Interviewer: The target is the twitching motility protein PilT from Mesotoga, possibly just one domain of it: MFVLDNTVLANFAAIDRINTLESILSNRAVIPFHVVHEFHNSGKFSGMVLSIPFVQIVDRDLELFENSITSLGFSGLGKGELSCIFIVSVAELADAILTDDNLARKYCEKYNIEFHVSTCLLLVSKGDCFPSKMPRPFYQI

The starting design is an 88-residue minibinder: PGRVEDDRYEVNPVRFALQKAQRLAADHPQFDGDIRDLEGEFAEIEDVFREVEVEGDEPNPPLDQKLMVLMNKLILDIAEVEDAVRAA

Co-folded model of the target and the binder:
Amino acid sequence: MFVLDNTVLANFAAIDRINTLESILSNRAVIPFHVVHEFHNSGKFSGMVLSIPFVQIVDRDLELFENSITSLGFSGLGKGELSCIFIVSVAELADAILTDDNLARKYCEKYNIEFHVSTCLLLVSKGDCFPSKMPRPFYQI
Amino acid sequence: PGRVEDDRYEVNPVRFALQKAQRLAADHPQFDGDIRDLEGEFAEIEDVFREVEVEGDEPNPPLDQKLMVLMNKLILDIAEVEDAVRAA
Repeated sequence: MFVLDNTVLANFAAIDRINTLESILSNRAVIPFHVVHEFHNSGKFSGMVLSIPFVQIVDRDLELFENSITSLGFSGLGKGELSCIFIVSVAELADAILTDDNLARKYCEKYNIEFHVSTCLLLVSKGDCFPSKMPRPFYQI
Repeated sequence: PGRVEDDRYEVNPVRFALQKAQRLAADHPQFDGDIRDLEGEFAEIEDVFREVEVEGDEPNPPLDQKLMVLMNKLILDIAEVEDAVRAA
């Protein structure tokens, strides 16, 4: 089960390929409500229907989590990124994060959270790469 | 070899995907124009990647996003050409 960050949604929307993203992820992904809200409020995508299920986080729980993340030195993550990390690490509703954001990736690397970038997702889906967990070693080959 | 956490190394898998498409279309000259178009997309990716390298480790979110958008587009365009070649 994956959780989507707004960076991945926005990057696929920029090339008019949201339907392709949803087809690849069918039944294997969730989107945090903060990510959906941010995506729709961009003005470009306000009418776009997303088929991936939404997950709502209680605002108080996210605020407490943000405080703990900031005290660890990661004060720069947006609410979308914080929601994704919360869903994997606290709520345990997903196993991995799909994100193209460099700070979110650094957090995942430090705290051993599985993450994947959009290019790796696409390459695996077209059959050009089949790593067991999409780890970083394929960048060295 | 010590830059496995750097976005710059993601370009190599996209290069390999392009090379696979080139090999698949090698005996199908009706797709030579499509392959040249893919090569042009990859050249733009290489130019953007060099600009990322000049900035070093300092983040540039608009440039990083441009690189990811271009790579995602090329991967999908490669898949479309490969599907057309297999159908021919």

Where do the two meet?

Designer: Mostly along the binder's helix 3, which lies against the target's helical residues N11, A14, I15 and R17 and the stretch from S118 to K126. The binder's helix 1 adds charge pairs with the target's R105 and D128. Every structure and binding outcome here comes from prediction, and nothing is measured.

Interviewer: The first candidate is Q65Y, in helix 3. How does it fare?

Designer: It is disfavored by the calculation. The binder's Q65 hydrogen-bonds to the target's N11, and with tyrosine there the complex cannot be placed reliably. A rigid ring may be a poor substitute for a flexible amide, but there is no trustworthy structure to check. The starting design remains the parent sequence.

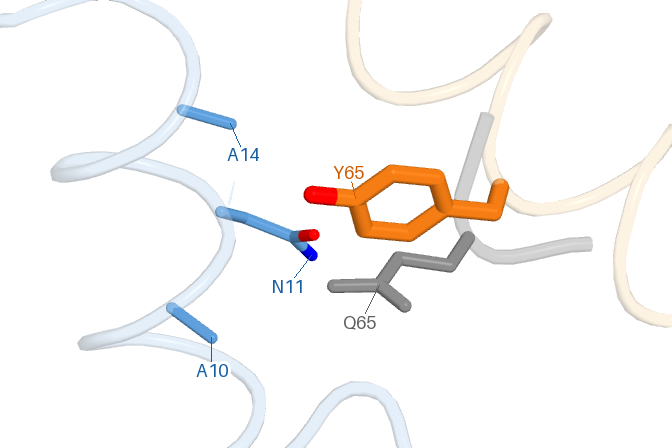
Q65Y near the target's A10, N11 and A14, with the old side chain in gray, the new one in orange and target residues in blue. Throughout, dashed lines are the polar contacts of just the one model drawn; the discussion ignores those that don't recur across predictions.

Interviewer: What about N72I, further along that helix?

Designer: The modelled interface improves greatly. Asparagine hydrogen-bonds to the target's S118 and rests against L122. Isoleucine gives up the hydrogen bond and, as the binder repositions, nestles among F12, I15, S118 and L122. Those surroundings are mostly nonpolar, so burying a hydrocarbon side chain probably pays better than burying an amide. N72I joins the parent sequence.

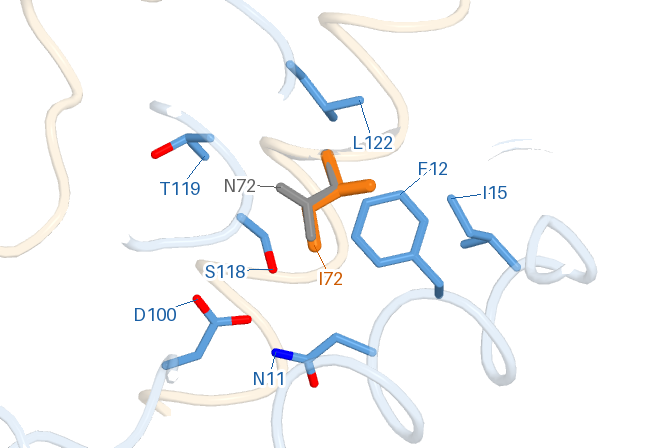
N72I among the target's N11, F12, I15, D100, S118, T119 and L122.

Interviewer: And D64E, near the start of helix 3?

Designer: It is predicted to be neutral. Both acids hydrogen-bond to the target's N102, so the extra methylene seems to be accommodated without adding anything. D64 stays.

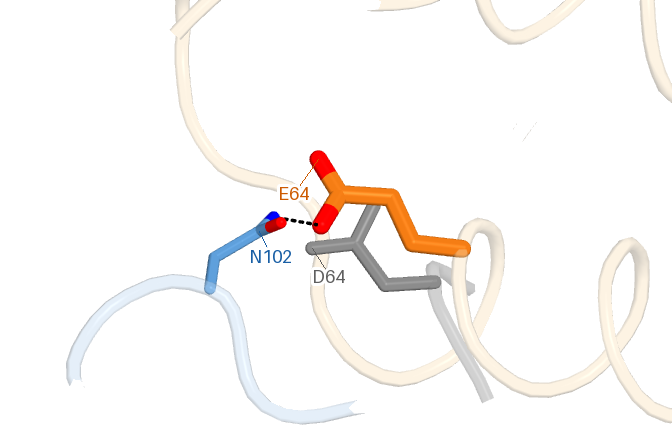
D64E beside the target's N102.

Interviewer: What does L76M do in the same helix?

Designer: It comes out behind in the prediction. Leucine lies against the target's R17 and L122. Methionine keeps these and also reaches F12 and T20, while the binder shifts and its D7 pairs with the target's R105. The added contacts don't explain the loss, though a compact, branched side chain may fit better than a flexible one. Leucine is kept.

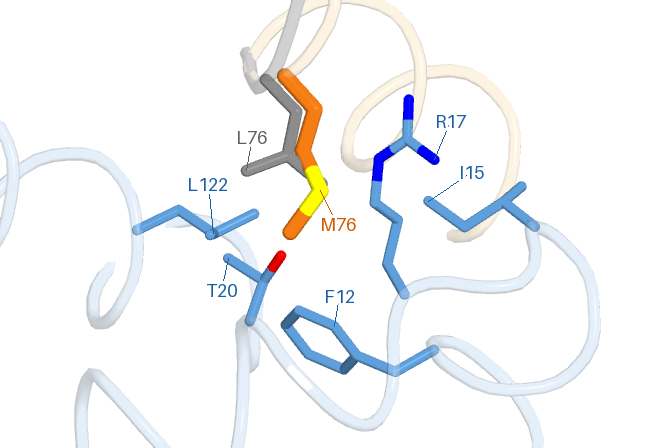
L76M with the target's F12, I15, R17, T20 and L122.

Interviewer: How about E80W, a turn further on?

Designer: The calculation is essentially indifferent. Glutamate forms a salt bridge with the target's R17, while tryptophan finds no lasting partner. That bridge appears dispensable, as exposed charge pairs often are, since water competes for both ends. With nothing gained, E80 stays.

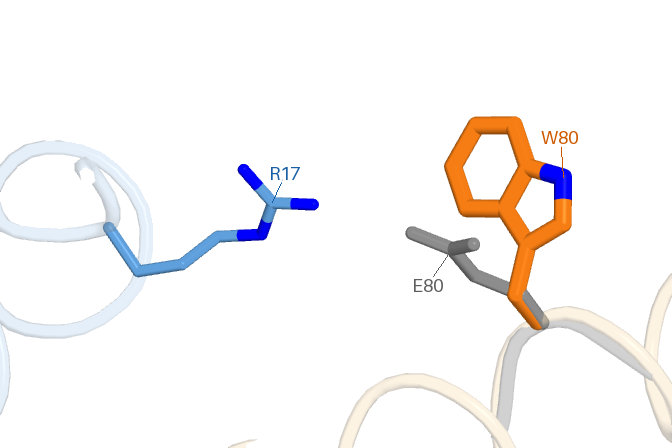
E80W near the target's R17.

Interviewer: In helix 1, what comes of F16E?

Designer: The modelled interface is about as good as before. Neither phenylalanine nor glutamate consistently touches the target here, which probably explains why such a large chemical change matters so little. The edit is dropped.

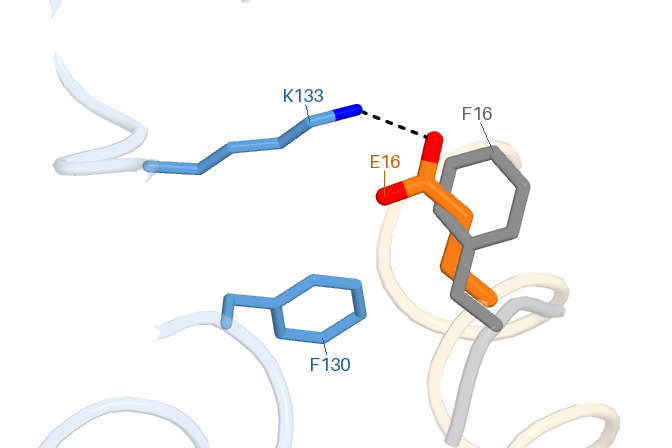
F16E with the target's F130 and K133.

Interviewer: And D6N, earlier in that helix?

Designer: It comes out level with the parent sequence. There, the binder's D6 forms a salt bridge with the target's R105. Asparagine loses the charge and any regular contact, and the binder settles differently. An acid seems unnecessary at this position, but the amide offers no advantage and is not adopted.

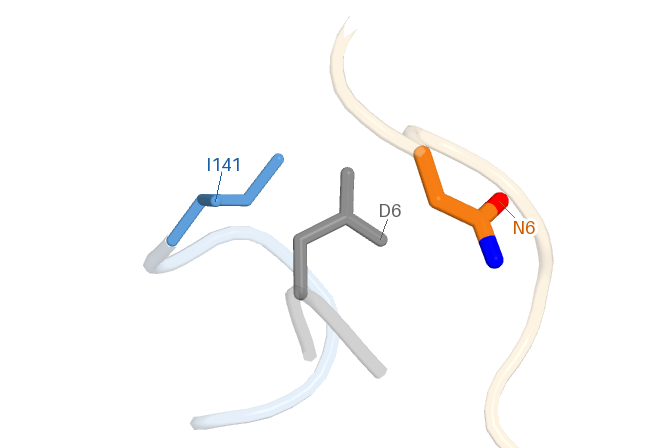
D6N with the target's I141, the old binder overlaid on the new pose.

Interviewer: What happens with E82M, late in helix 3?

Designer: The modelled interface deteriorates. Glutamate pairs with the target's K126, despite sitting near the like-charged D128. Methionine touches C129 instead, and the binder moves. Its F16 and A17 meet the target's P131 and F130, and its K20 trades a salt bridge with D128 for a hydrogen bond to that residue's backbone. The new contacts apparently cannot make up for the lost charge pairs, so E82 stays.

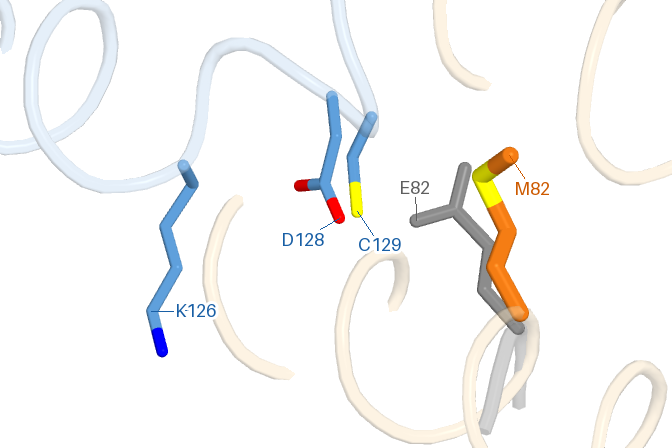
E82M with the target's K126, D128 and C129.

Interviewer: What about E5M, in helix 1?

Designer: The prediction hardly changes. In the starting design E5 hydrogen-bonds to the backbone of the target's R136, but in the current parent sequence it has no stable partner. Methionine finds none either, and is not kept.

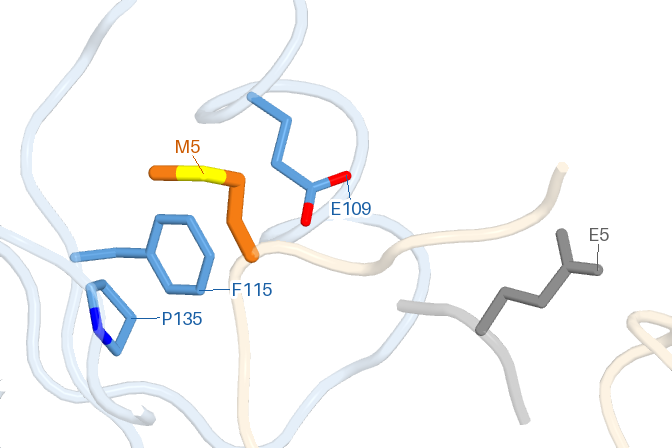
E5M with the target's E109, F115 and P135, the old binder overlaid on the new pose.

Interviewer: How does I78W fare in helix 3?

Designer: It is predicted to be deleterious. Isoleucine only grazes the target's K126, whereas tryptophan presses against L123, K126 and D128. The binder moves, bringing its P13 to the target's L123 and its D83 into a salt bridge with K126. The contacts alone give no reason for the loss, but the large ring may force a less favorable seating. I78 is retained.

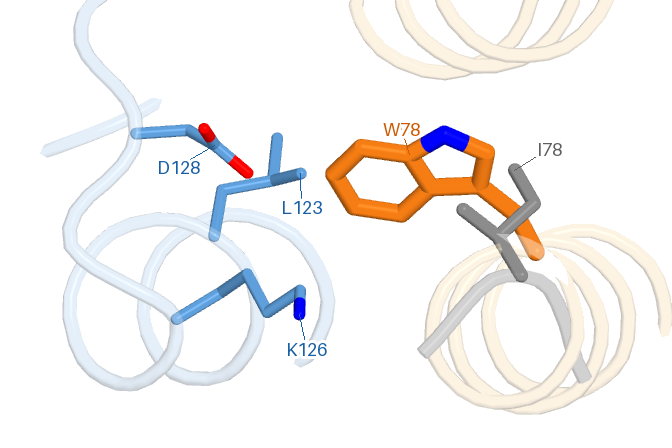
I78W against the target's L123, K126 and D128.

Interviewer: And R8I, in helix 1?

Designer: It is neither favored nor disfavored. Arginine touches the target's N102 and sits near K106, another positive charge. Isoleucine removes that potential repulsion and contacts N102, R105 and V117. This looks helpful, yet brings no clear predicted benefit, so R8 stays.

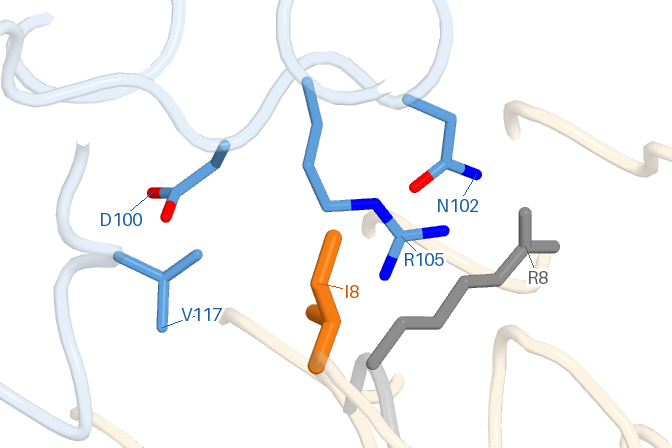
R8I with the target's D100, N102, R105 and V117.

Interviewer: What if I75M and E82L are combined in helix 3?

Designer: That candidate comes out far behind. The binder's I75 sits against the target's T119, L122 and L123, and methionine loses T119. Leucine at 82 gives up the K126 salt bridge and finds no replacement. The binder also shifts, and its D64 lets go of the target's N102. Either edit could be responsible, and neither is carried forward.

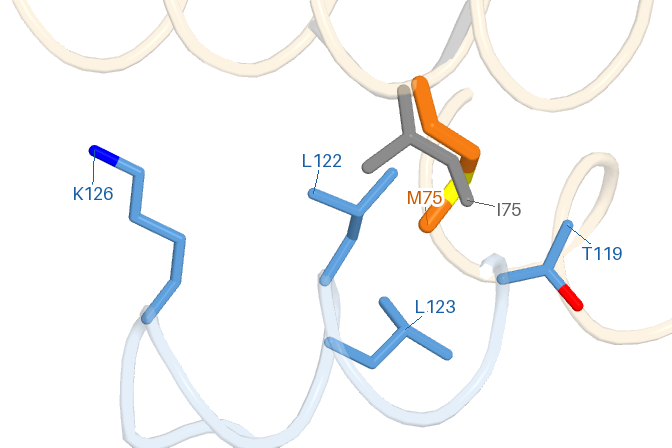
I75M with the target's T119, L122, L123 and K126.

Interviewer: Back in helix 1, what does D6F do?

Designer: It is favored by the calculation. Phenylalanine replaces the salt bridge to the target's R105 with close contact against R105 and F115, and the binder's Y9 now meets the target's P135. An aromatic ring can lie along an arginine and cover nonpolar surface nearby. Since D6N is neutral, the gain probably comes from the ring rather than from removing the charge. The parent sequence now carries N72I and D6F.

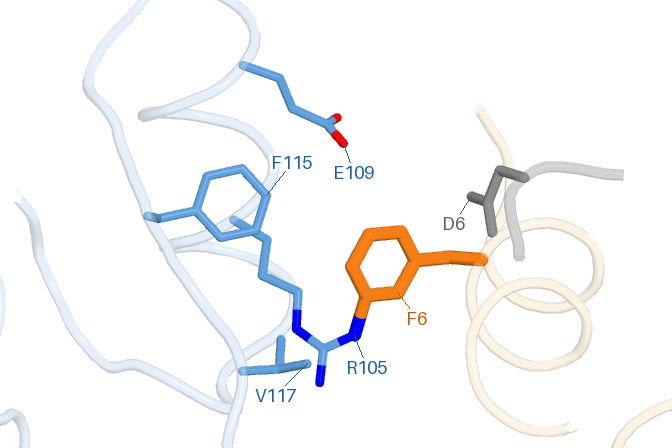
D6F with the target's R105, E109, F115 and V117.

Interviewer: How does A79F do, in helix 3?

Designer: The calculation disfavors it. Alanine just brushes the target's K126, while phenylalanine leans on L122 and K126. The binder shifts, so that its D83 pairs with K126 and its R86 comes close to that same positive charge. In helix 1, F6 and E10 lose the target's R105, and Y9 loses P135. In this background, the local gain seems to cost contacts elsewhere. A79 stays.

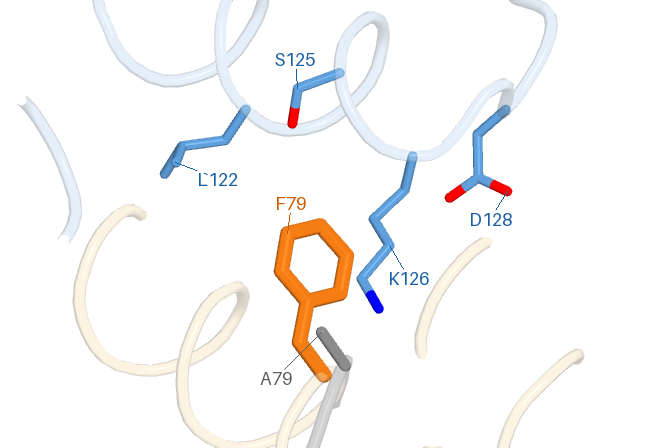
A79F with the target's L122, S125, K126 and D128.

Interviewer: What about F16I in helix 1 together with L76Y in helix 3?

Designer: The pair is predicted to be strongly deleterious. No dependable arrangement of the complex emerges, so the new contacts are unknown. Beforehand, F16 has no regular partner and L76 lies against the target's R17 and L122. The earlier single edits at these positions make tyrosine the likelier cause, but this candidate cannot separate the two. Both are dropped.

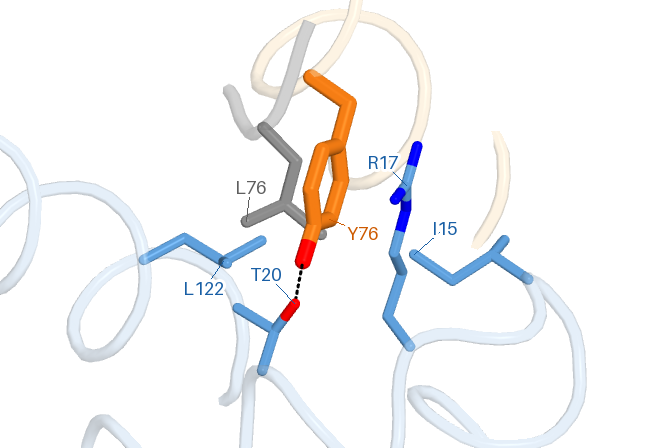
L76Y with the target's I15, R17, T20 and L122.

Interviewer: And I75R with E82Q, both in helix 3?

Designer: The modelled interface deteriorates sharply. Arginine keeps the target's L122 but loses T119 and L123, and glutamine no longer pairs with K126. As the binder moves, its V14 reaches T119 and its I72 reaches N11, but its Y9, P13 and K20 lose their links to P135, F130 and D128. A charge on a largely nonpolar patch and a missing salt bridge are both plausible costs. The parent sequence is unchanged.

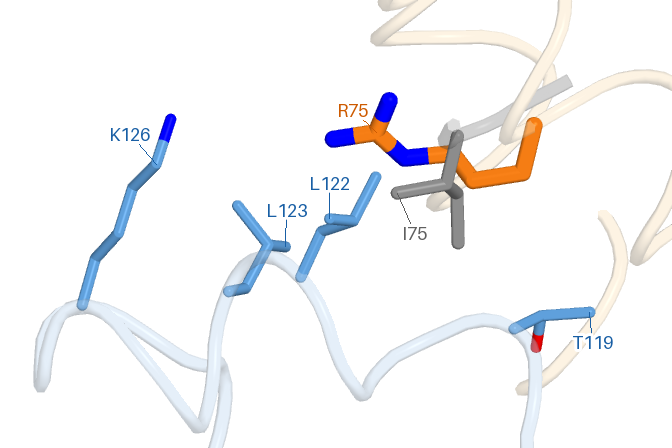
I75R with the target's T119, L122, L123 and K126.

Interviewer: What comes of P13Q in helix 1 with R50K in helix 2?

Designer: This candidate comes out ahead. Proline rests on the target's F130 and M134, whereas glutamine only skims L123 and F130. Neither residue at 50 holds a contact with the target. The binder's E10 exchanges its R105 salt bridge for a hydrogen bond to T119, its K20 settles against D128, and its I72 reaches N11. Replacing a proline may let helix 1 sit more comfortably, but neither edit appears alone, so the credit cannot be assigned. Both enter the parent sequence.

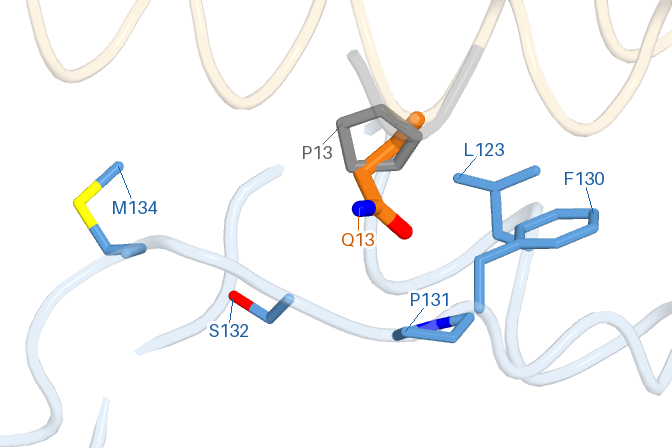
P13Q with the target's L123, F130, P131, S132 and M134.

Interviewer: How does A79F fare on this parent sequence?

Designer: Here it is predicted to be neutral. Phenylalanine again turns a glancing touch of the target's K126 into fuller contact with L122 and K126, this time without displacing the binder. The ring's cost seems to depend on the rest of the design. It helps in neither background, so alanine stays.

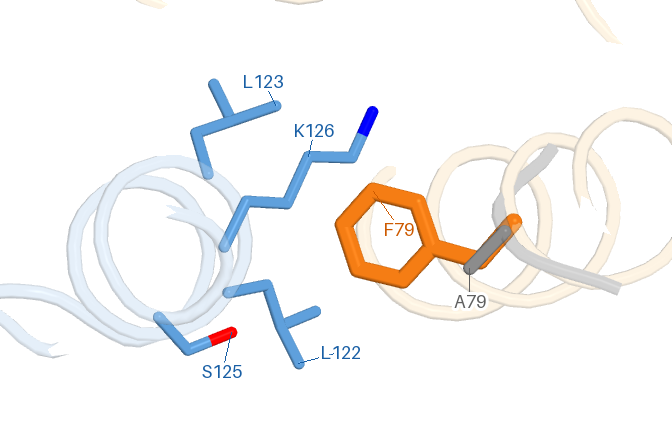
A79F with the target's L122, L123, S125 and K126.

Interviewer: And F6V in helix 1 with I75V in helix 3?

Designer: They are heavily disfavored by the calculation. F6 now covers the target's R105, V117 and M134, while valine scarcely reaches R105. Valine at 75 keeps L122 and L123 but loses T119. The binder's E10 returns from T119 to R105, its M68 also loses T119, and its D64 loses N102. Both side chains shrink, probably leaving space unfilled, though their shares of the loss are unknown. Neither edit is kept.

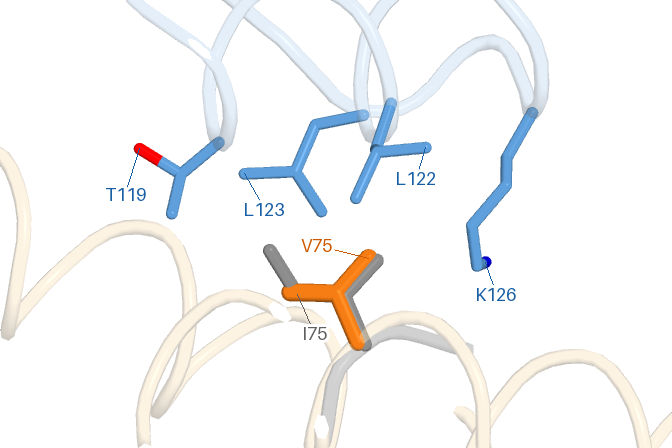
I75V with the target's T119, L122, L123 and K126.

Interviewer: Which design is best overall?

Designer: The one carrying D6F, P13Q, R50K and N72I. It comes out far ahead of the start, with a confidently predicted interface. Its sequence is: PGRVEFDRYEVNQVRFALQKAQRLAADHPQFDGDIRDLEGEFAEIEDVFKEVEVEGDEPNPPLDQKLMVLMIKLILDIAEVEDAVRAA

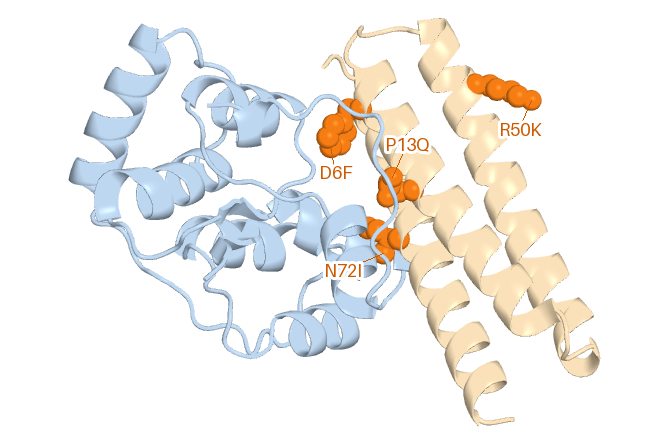
The whole final complex, with the target pale blue, the binder pale orange and side chains that differ from the start as orange spheres.

Interviewer: So what does this target want from a binder?

Designer: The predictions favor a nonpolar core on helix 3. The strongest evidence is for isoleucine at 72, against the target's F12, I15 and L122. Beside it, leucine does best among the residues tried at 76. Isoleucine at 75 looks worth keeping against T119, L122 and L123, although it only ever changes alongside another edit. On helix 1, an aromatic ring at 6 is favored against the target's R105, and Q13 with K50 is favored as a pair.

Around that core, the predictions favor keeping Q65 by the target's N11 and E82 by its K126. Either acid serves at 64, while positions 5, 8, 16 and 80 tolerate the single edits tried.

They argue against large rings at 65 and 78, find no benefit in one at 79, and disfavor shrinking 6 and 75 together. Extra contact alone does not ensure stronger predicted binding, and what seems to count is a side chain that suits its patch while both helices stay well seated.